Researcher: The target is a J domain-containing protein from Gammaproteobacteria, possibly just one domain of it, and the site is a largely helical surface in the C-terminal half of this sequence.

Target: MFEQQFVYKILKKDGNCLAIPTNSFNGFDSIELTALYNQGYVCCSEITATNTNRAIEIYNEMIKSEVVRLNQELSRLQAENYELKRLNENLKRNSAWSHETSGSVRYFELFGFSEFPSPDELKKRYKSLCMRLHPDKQGDKQLFQLINHAYQELNKT

Starting 65-residue minibinder: SELLRALYEVDDEASAERLLERVDRILDDPGVSPYDRALARFARGFLDIYLAQVRARARRARRRQ

Modeller: The structures and outcomes here are all computed, and none is measured. The binder starts with helices 1 and 3 against a hydrophobic patch that includes the target's L110, L129 and L133, bordered by charged residues. Each variant is compared with the working design, the best so far.

Researcher: Tell me whether V10→Q + L27→E + R41→D gains or loses affinity.

Modeller: It loses a great deal of predicted affinity, and no reliable complex emerges. The binder's loop residue V10 only grazes the target's R132, and L27 in helix 2 has no stable contact. R41 in helix 3 forms a salt bridge with the target's E89, which aspartate could repel, but the swaps' effects can't be separated here.

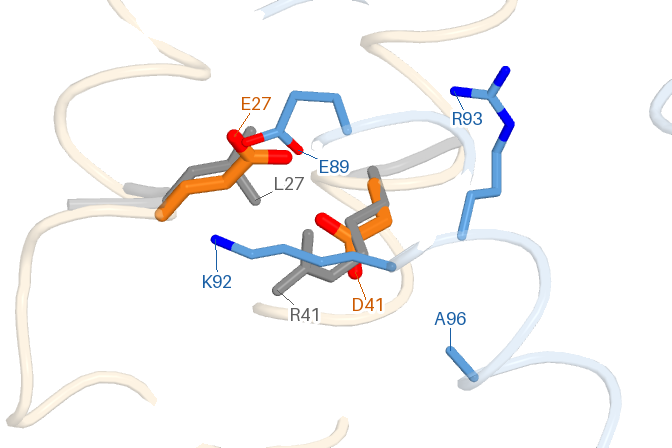
R41→D and L27→E, with the target's E89, K92 and R93; in close-ups, old side chains are gray, new ones orange and target residues blue. Each close-up shows one of several predicted models, with close polar atoms joined by dashes; some don't hold up in repeat predictions, and the text doesn't count them.

Researcher: Does L4→E give better affinity than the starting design has?

Modeller: No, much poorer predicted affinity, with no dependable pose. L4 in binder helix 1 rests on the target's L110. Glutamate probably pays a price for giving up water beside that hydrophobic side chain.

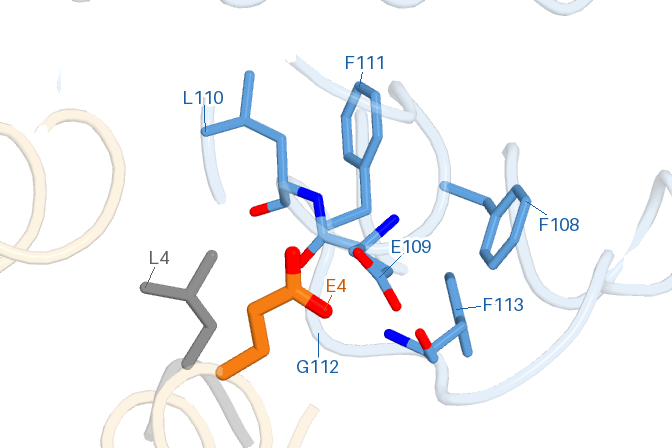
L4→E, with the target's E109, L110 and F111.

Researcher: Can you tell me whether L4→H improves or worsens binding?

Modeller: It worsens predicted binding sharply, again leaving the placement uncertain. Histidine is usually uncharged, so charge alone is an unlikely explanation. This design seems to need a nonpolar partner for the target's L110.

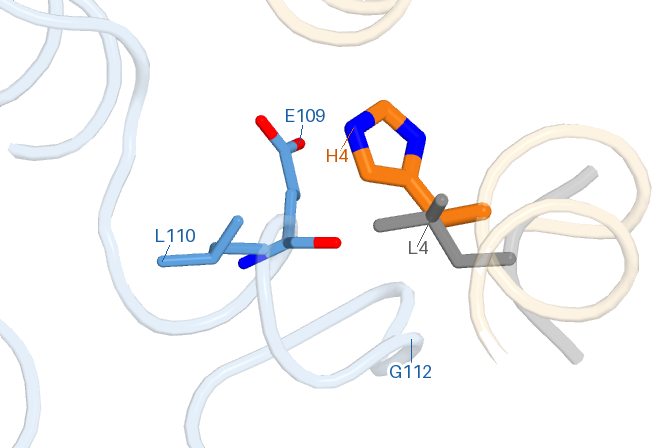
L4→H, with the target's E109, L110 and G112.

Researcher: Would L39→A be a gain or a loss?

Modeller: A predicted loss, without a trustworthy pose. The binder's L39 meets the target's L110 from helix 3, and alanine is probably too short to fill that space.

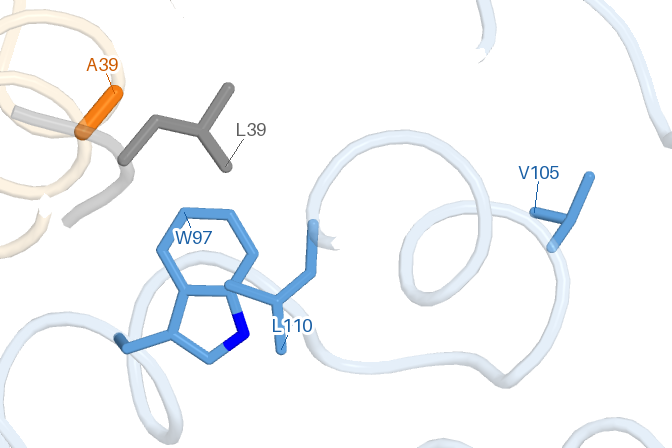
L39→A, with the target's W97, V105 and L110.

Researcher: Could F46→S cost the binder some of its grip?

Modeller: Yes, the modelled grip loosens greatly, and no clear arrangement remains. F46 in binder helix 3 lies against the target's L129, R132 and L133. A small, polar serine likely leaves those leucines poorly covered.

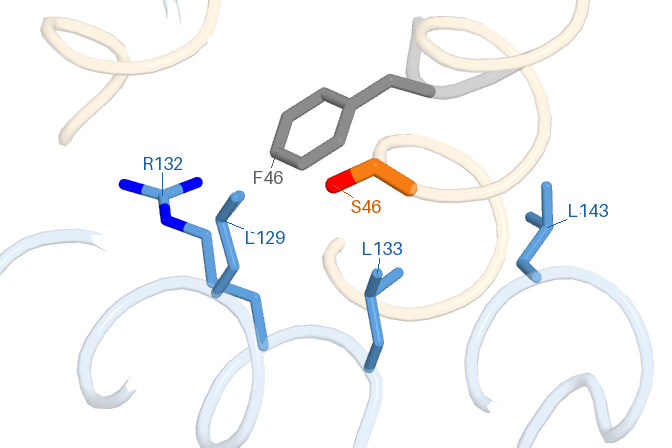
F46→S, with the target's L129, R132 and L133.

Researcher: Tell me whether L39→M gains or loses affinity.

Modeller: It gains predicted affinity and becomes the working design. Methionine keeps the contact with the target's L110, and the binder's S1 now touches the target's E109. The longer, more flexible side chain may fit better, though the contacts say little about why.

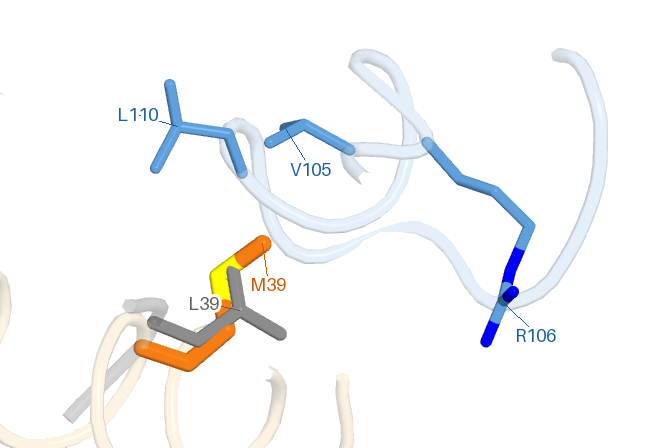
L39→M, with the target's V105, R106 and L110.

Researcher: Does Y8→Q give better affinity than the working design has?

Modeller: No, far poorer predicted affinity, with no settled pose. Y8 in binder helix 1 hydrogen-bonds to the backbone of the target's L110 and nestles against F111, G112, R125 and L129. Glutamine can form hydrogen bonds but presumably offers too little nonpolar surface.

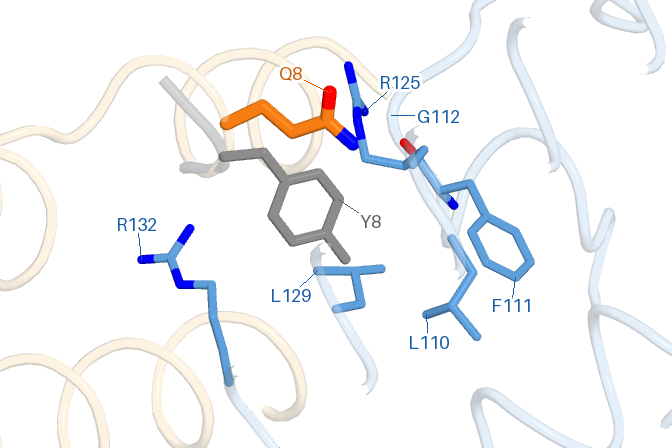
Y8→Q, with the target's L110, F111, R125 and L129.

Researcher: Can you tell me whether I49→Y improves or worsens binding?

Modeller: It worsens predicted binding, and the docking becomes uncertain. I49 in binder helix 3 sits against the target's loop at G139 and D140, where a large ring may not fit.

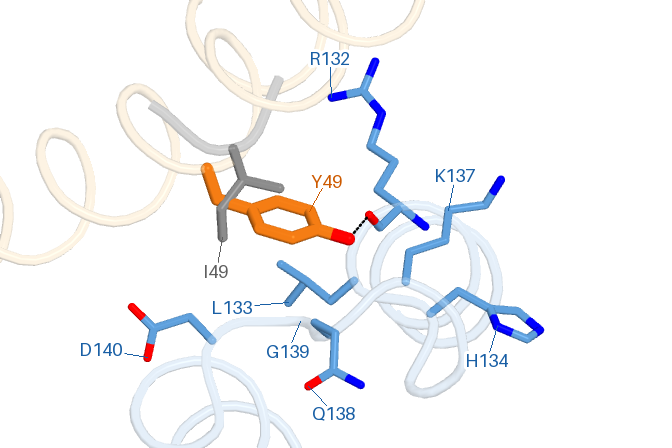
I49→Y, with the target's L133, G139 and D140.

Researcher: Would V10→Q alone be a gain or a loss?

Modeller: A predicted loss, with no convincing pose. The binder's valine only brushes the target's R132, so the contacts don't explain this result.

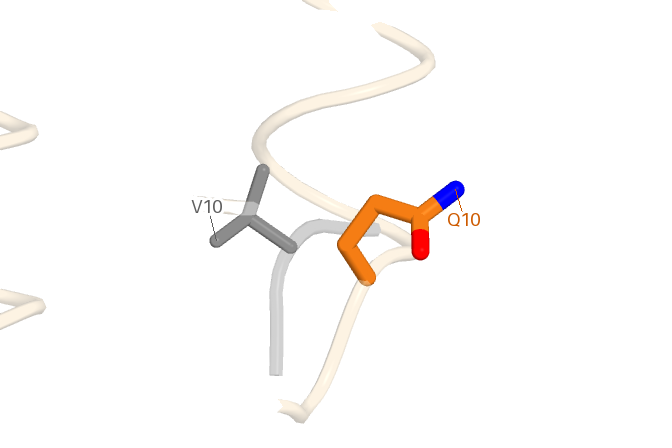
V10→Q, with no target residue near enough to draw.

Researcher: Could L4→M + Y35→F + I49→V cost the binder some grip?

Modeller: No, the predicted grip stays about as before, and the working design stands. The binder's M4 still meets the target's L110, and V49 still meets G139 and D140. In helix 3, F35 loses tyrosine's hydrogen bonds to the target's R106 backbone and E109, but stays against V105 and E109 and gains a backbone hydrogen bond with E100. Keeping nonpolar side chains at these positions seems tolerable, though gains and losses could be cancelling.

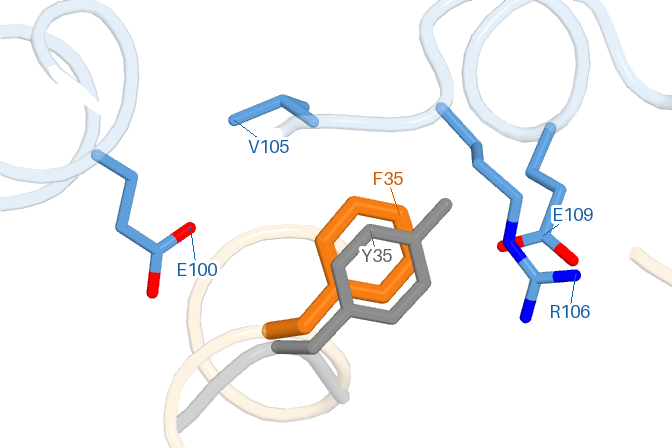
Y35→F, with the target's E100, V105, R106 and E109.

Researcher: Tell me whether Y8→E gains or loses affinity.

Modeller: It loses predicted affinity heavily, and the binder has no reliable placement. The target's R125 might seem a good partner for glutamate, but tyrosine also covers F111 and L129 there. As with glutamine, losing that nonpolar cover is the likely trouble.

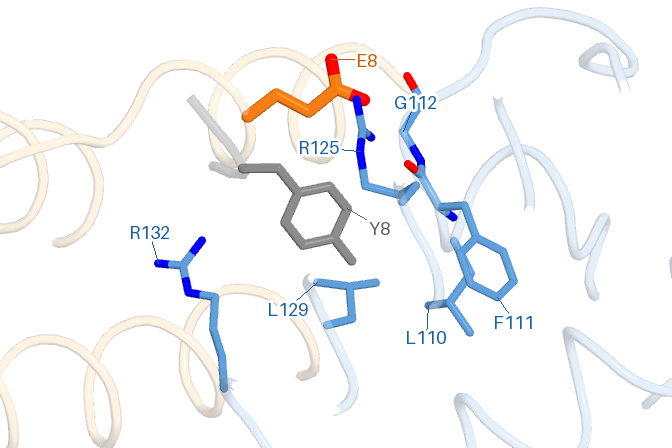
Y8→E, with the target's F111, R125 and L129.

Researcher: Does A38→L give better affinity than the working design has?

Modeller: Yes, better predicted affinity, so it joins M39 in the working design. Alanine at this spot in binder helix 3 has no lasting contact, whereas leucine reaches the target's A96 and W97, plausibly burying more hydrophobic surface. The binder's R41 also pairs with the target's E89 and lies against K92, despite the like charge.

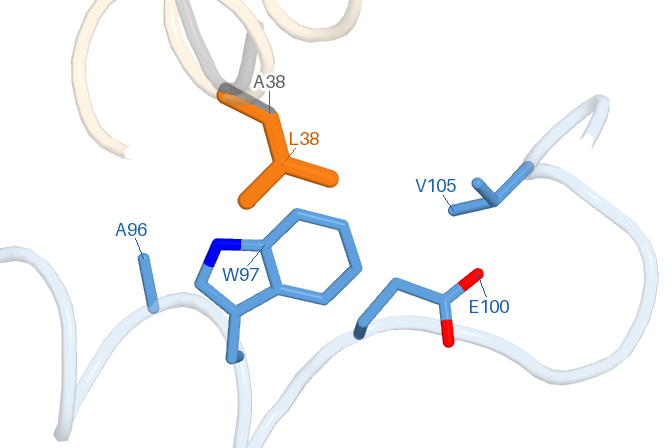
A38→L, with the target's A96, W97, E100 and V105.

Researcher: Can you tell me whether R44→H improves or worsens binding?

Modeller: It worsens predicted binding. R44 in binder helix 3 lies along the target's K85 and E89, while histidine keeps no stable contact. The binder's Q53 also shifts its hydrogen bond from the target's R132 backbone to that of Q138. Arginine's reach seems to outweigh any repulsion from K85.

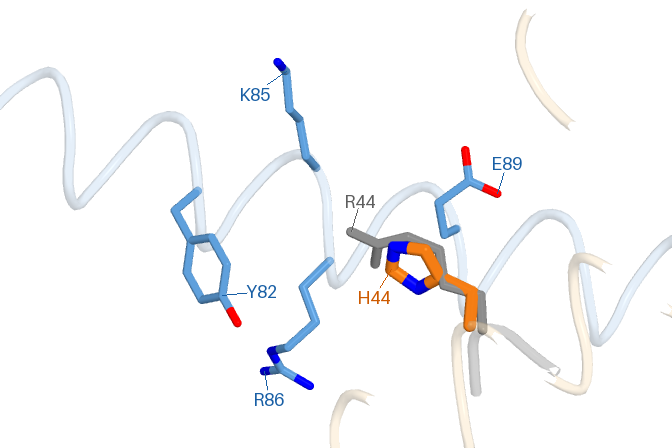
R44→H, with the target's K85, R86 and E89.

Researcher: Would V10→R + L38→R + R44→Y be a gain or a loss?

Modeller: A large predicted loss, with no credible complex. The binder's V10 has no regular contact in the working design, but the other swaps put a charge where leucine meets the target's A96 and W97, and remove the arginine beside K85 and E89. Any of the three could contribute.

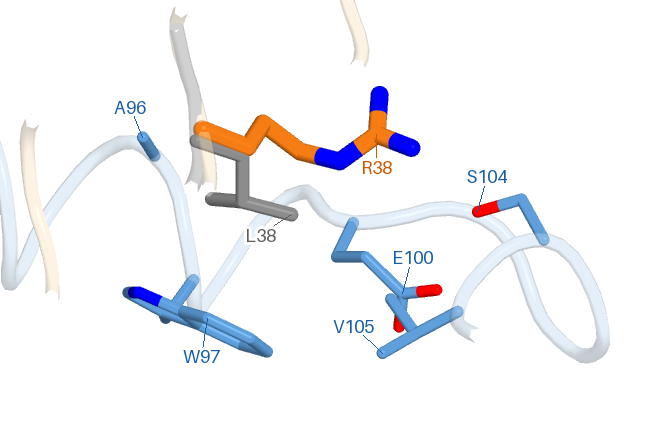
L38→R, with the target's A96, W97 and E100.

Researcher: Could R41→N cost the binder some grip?

Modeller: Yes, the modelled grip loosens. Arginine bridges to the target's E89 and lies against K92 and R93, while the shorter, neutral asparagine holds none of them. The binder's R44, D48 and Q53 also lose contacts with the target's E89, R86 and R132, respectively, so R41 may steady this stretch of helix 3.

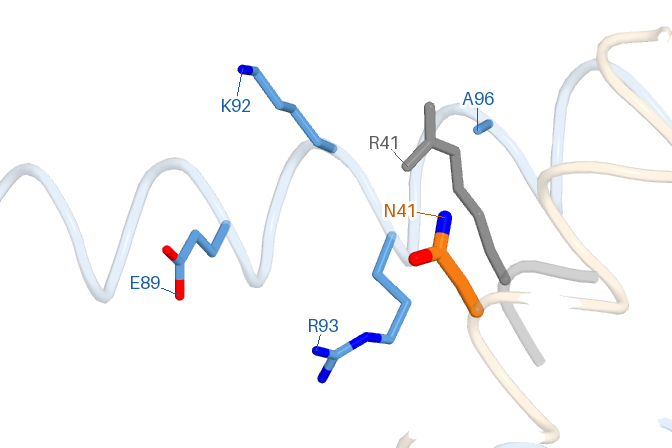
R41→N, with the target's E89, K92 and R93.

Researcher: Tell me whether Y35→S gains or loses affinity.

Modeller: It loses much of its predicted affinity. Tyrosine lies across the target's V105, R106 and E109, hydrogen-bonding to E109 and the R106 backbone. Serine merely skims S104 and V105, and the binder's L38 trades the target's A96 for V105. Since phenylalanine is tolerated in a combined variant, the ring probably matters more than the hydroxyl.

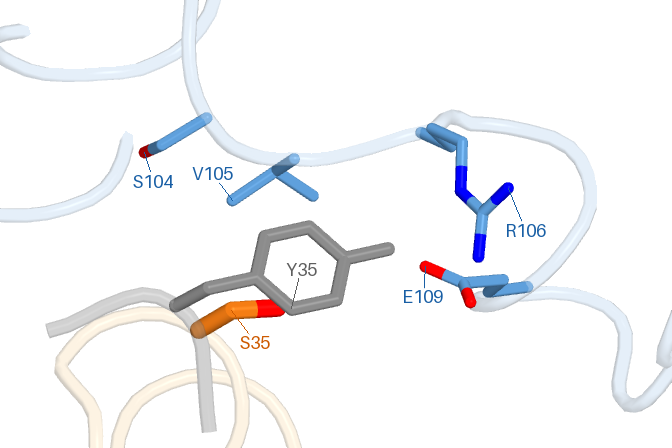
Y35→S, with the target's S104, V105, R106 and E109.

Researcher: Does L7→V + Y8→M + F46→V give better affinity than the working design has?

Modeller: Yes, far better predicted affinity, and all three swaps enter the working design. In binder helix 1, V7 grazes the target's R132, where leucine has no stable contact. M8 gives up the hydrogen bond to the target's L110, keeps F111, R125 and L129, and gains a backbone hydrogen bond with R132. V46 only lightly touches the target's R132, L133 and L143, much less contact than phenylalanine makes.

Elsewhere, the binder's E9 forms a salt bridge with the target's R125, R5 meets the target's G112, and L38 reaches the target's E100, while L4 leaves the target's L110. Smaller side chains that remain nonpolar may let the helices settle differently, but no single swap can take the credit.

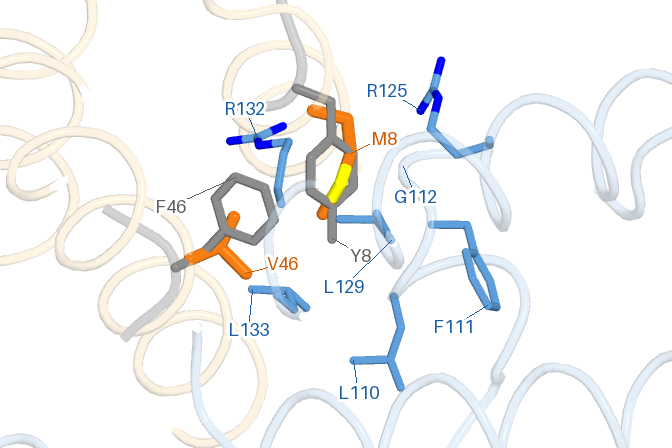
Y8→M and F46→V, with the target's F111, R125, L129, R132 and L133.

Researcher: Can you tell me whether A56→M improves or worsens binding?

Modeller: It worsens predicted binding greatly. In binder helix 3, methionine presses on the target's Q138, which alanine only brushes, but the binder's L38 loses the target's A96, W97 and E100. Extra bulk here may lever the other end of the helix away.

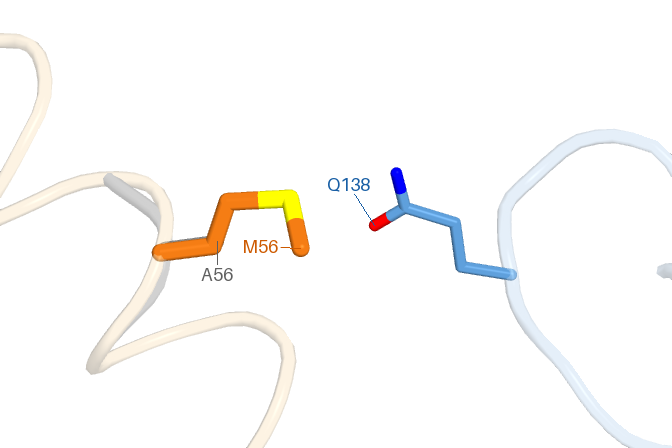
A56→M, with the target's Q138.

Researcher: Which design comes out best overall?

Modeller: The one carrying L7→V + Y8→M + A38→L + L39→M + F46→V, with a confidently modelled interface and far better predicted binding than the start.

Final sequence: SELLRAVMEVDDEASAERLLERVDRILDDPGVSPYDRLMARFARGVLDIYLAQVRARARRARRRQ

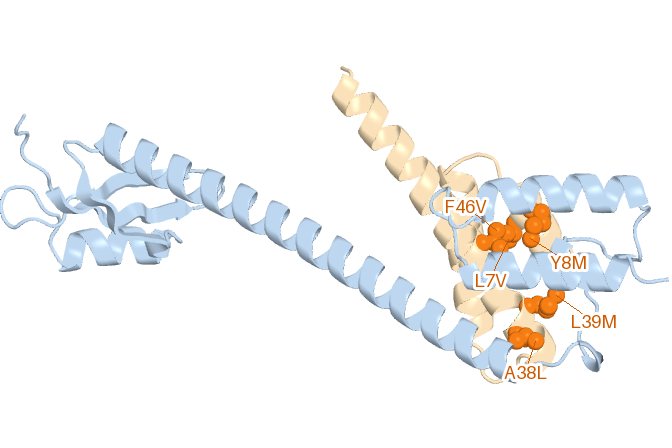
The final complex, with the target pale blue, the binder pale orange and side chains that differ from the start as orange spheres.

Researcher: What does this target want from a binder?

Modeller: The predictions favor a hydrophobic centre: binder M8 against the target's F111 and L129, L38 against A96 and W97, and M39 against W97 and L110. The binder's F42, never swapped, covers the target's W97, L110, L143, L146 and I147. They also favor an aromatic ring at binder position 35, beside the target's V105 and E109, and a compact nonpolar side chain at 49. Around the edge, they favor arginines at 41 and 44 near the target's E89, and the best model pairs binder E9 with the target's R125.

They disfavor the polar replacements tried at binder positions 4, 8, 10 and 46, tiny side chains at 35 and 39, and extra bulk at 49 and 56. Positions 8 and 46 can do without rings, at least when changed together with position 7.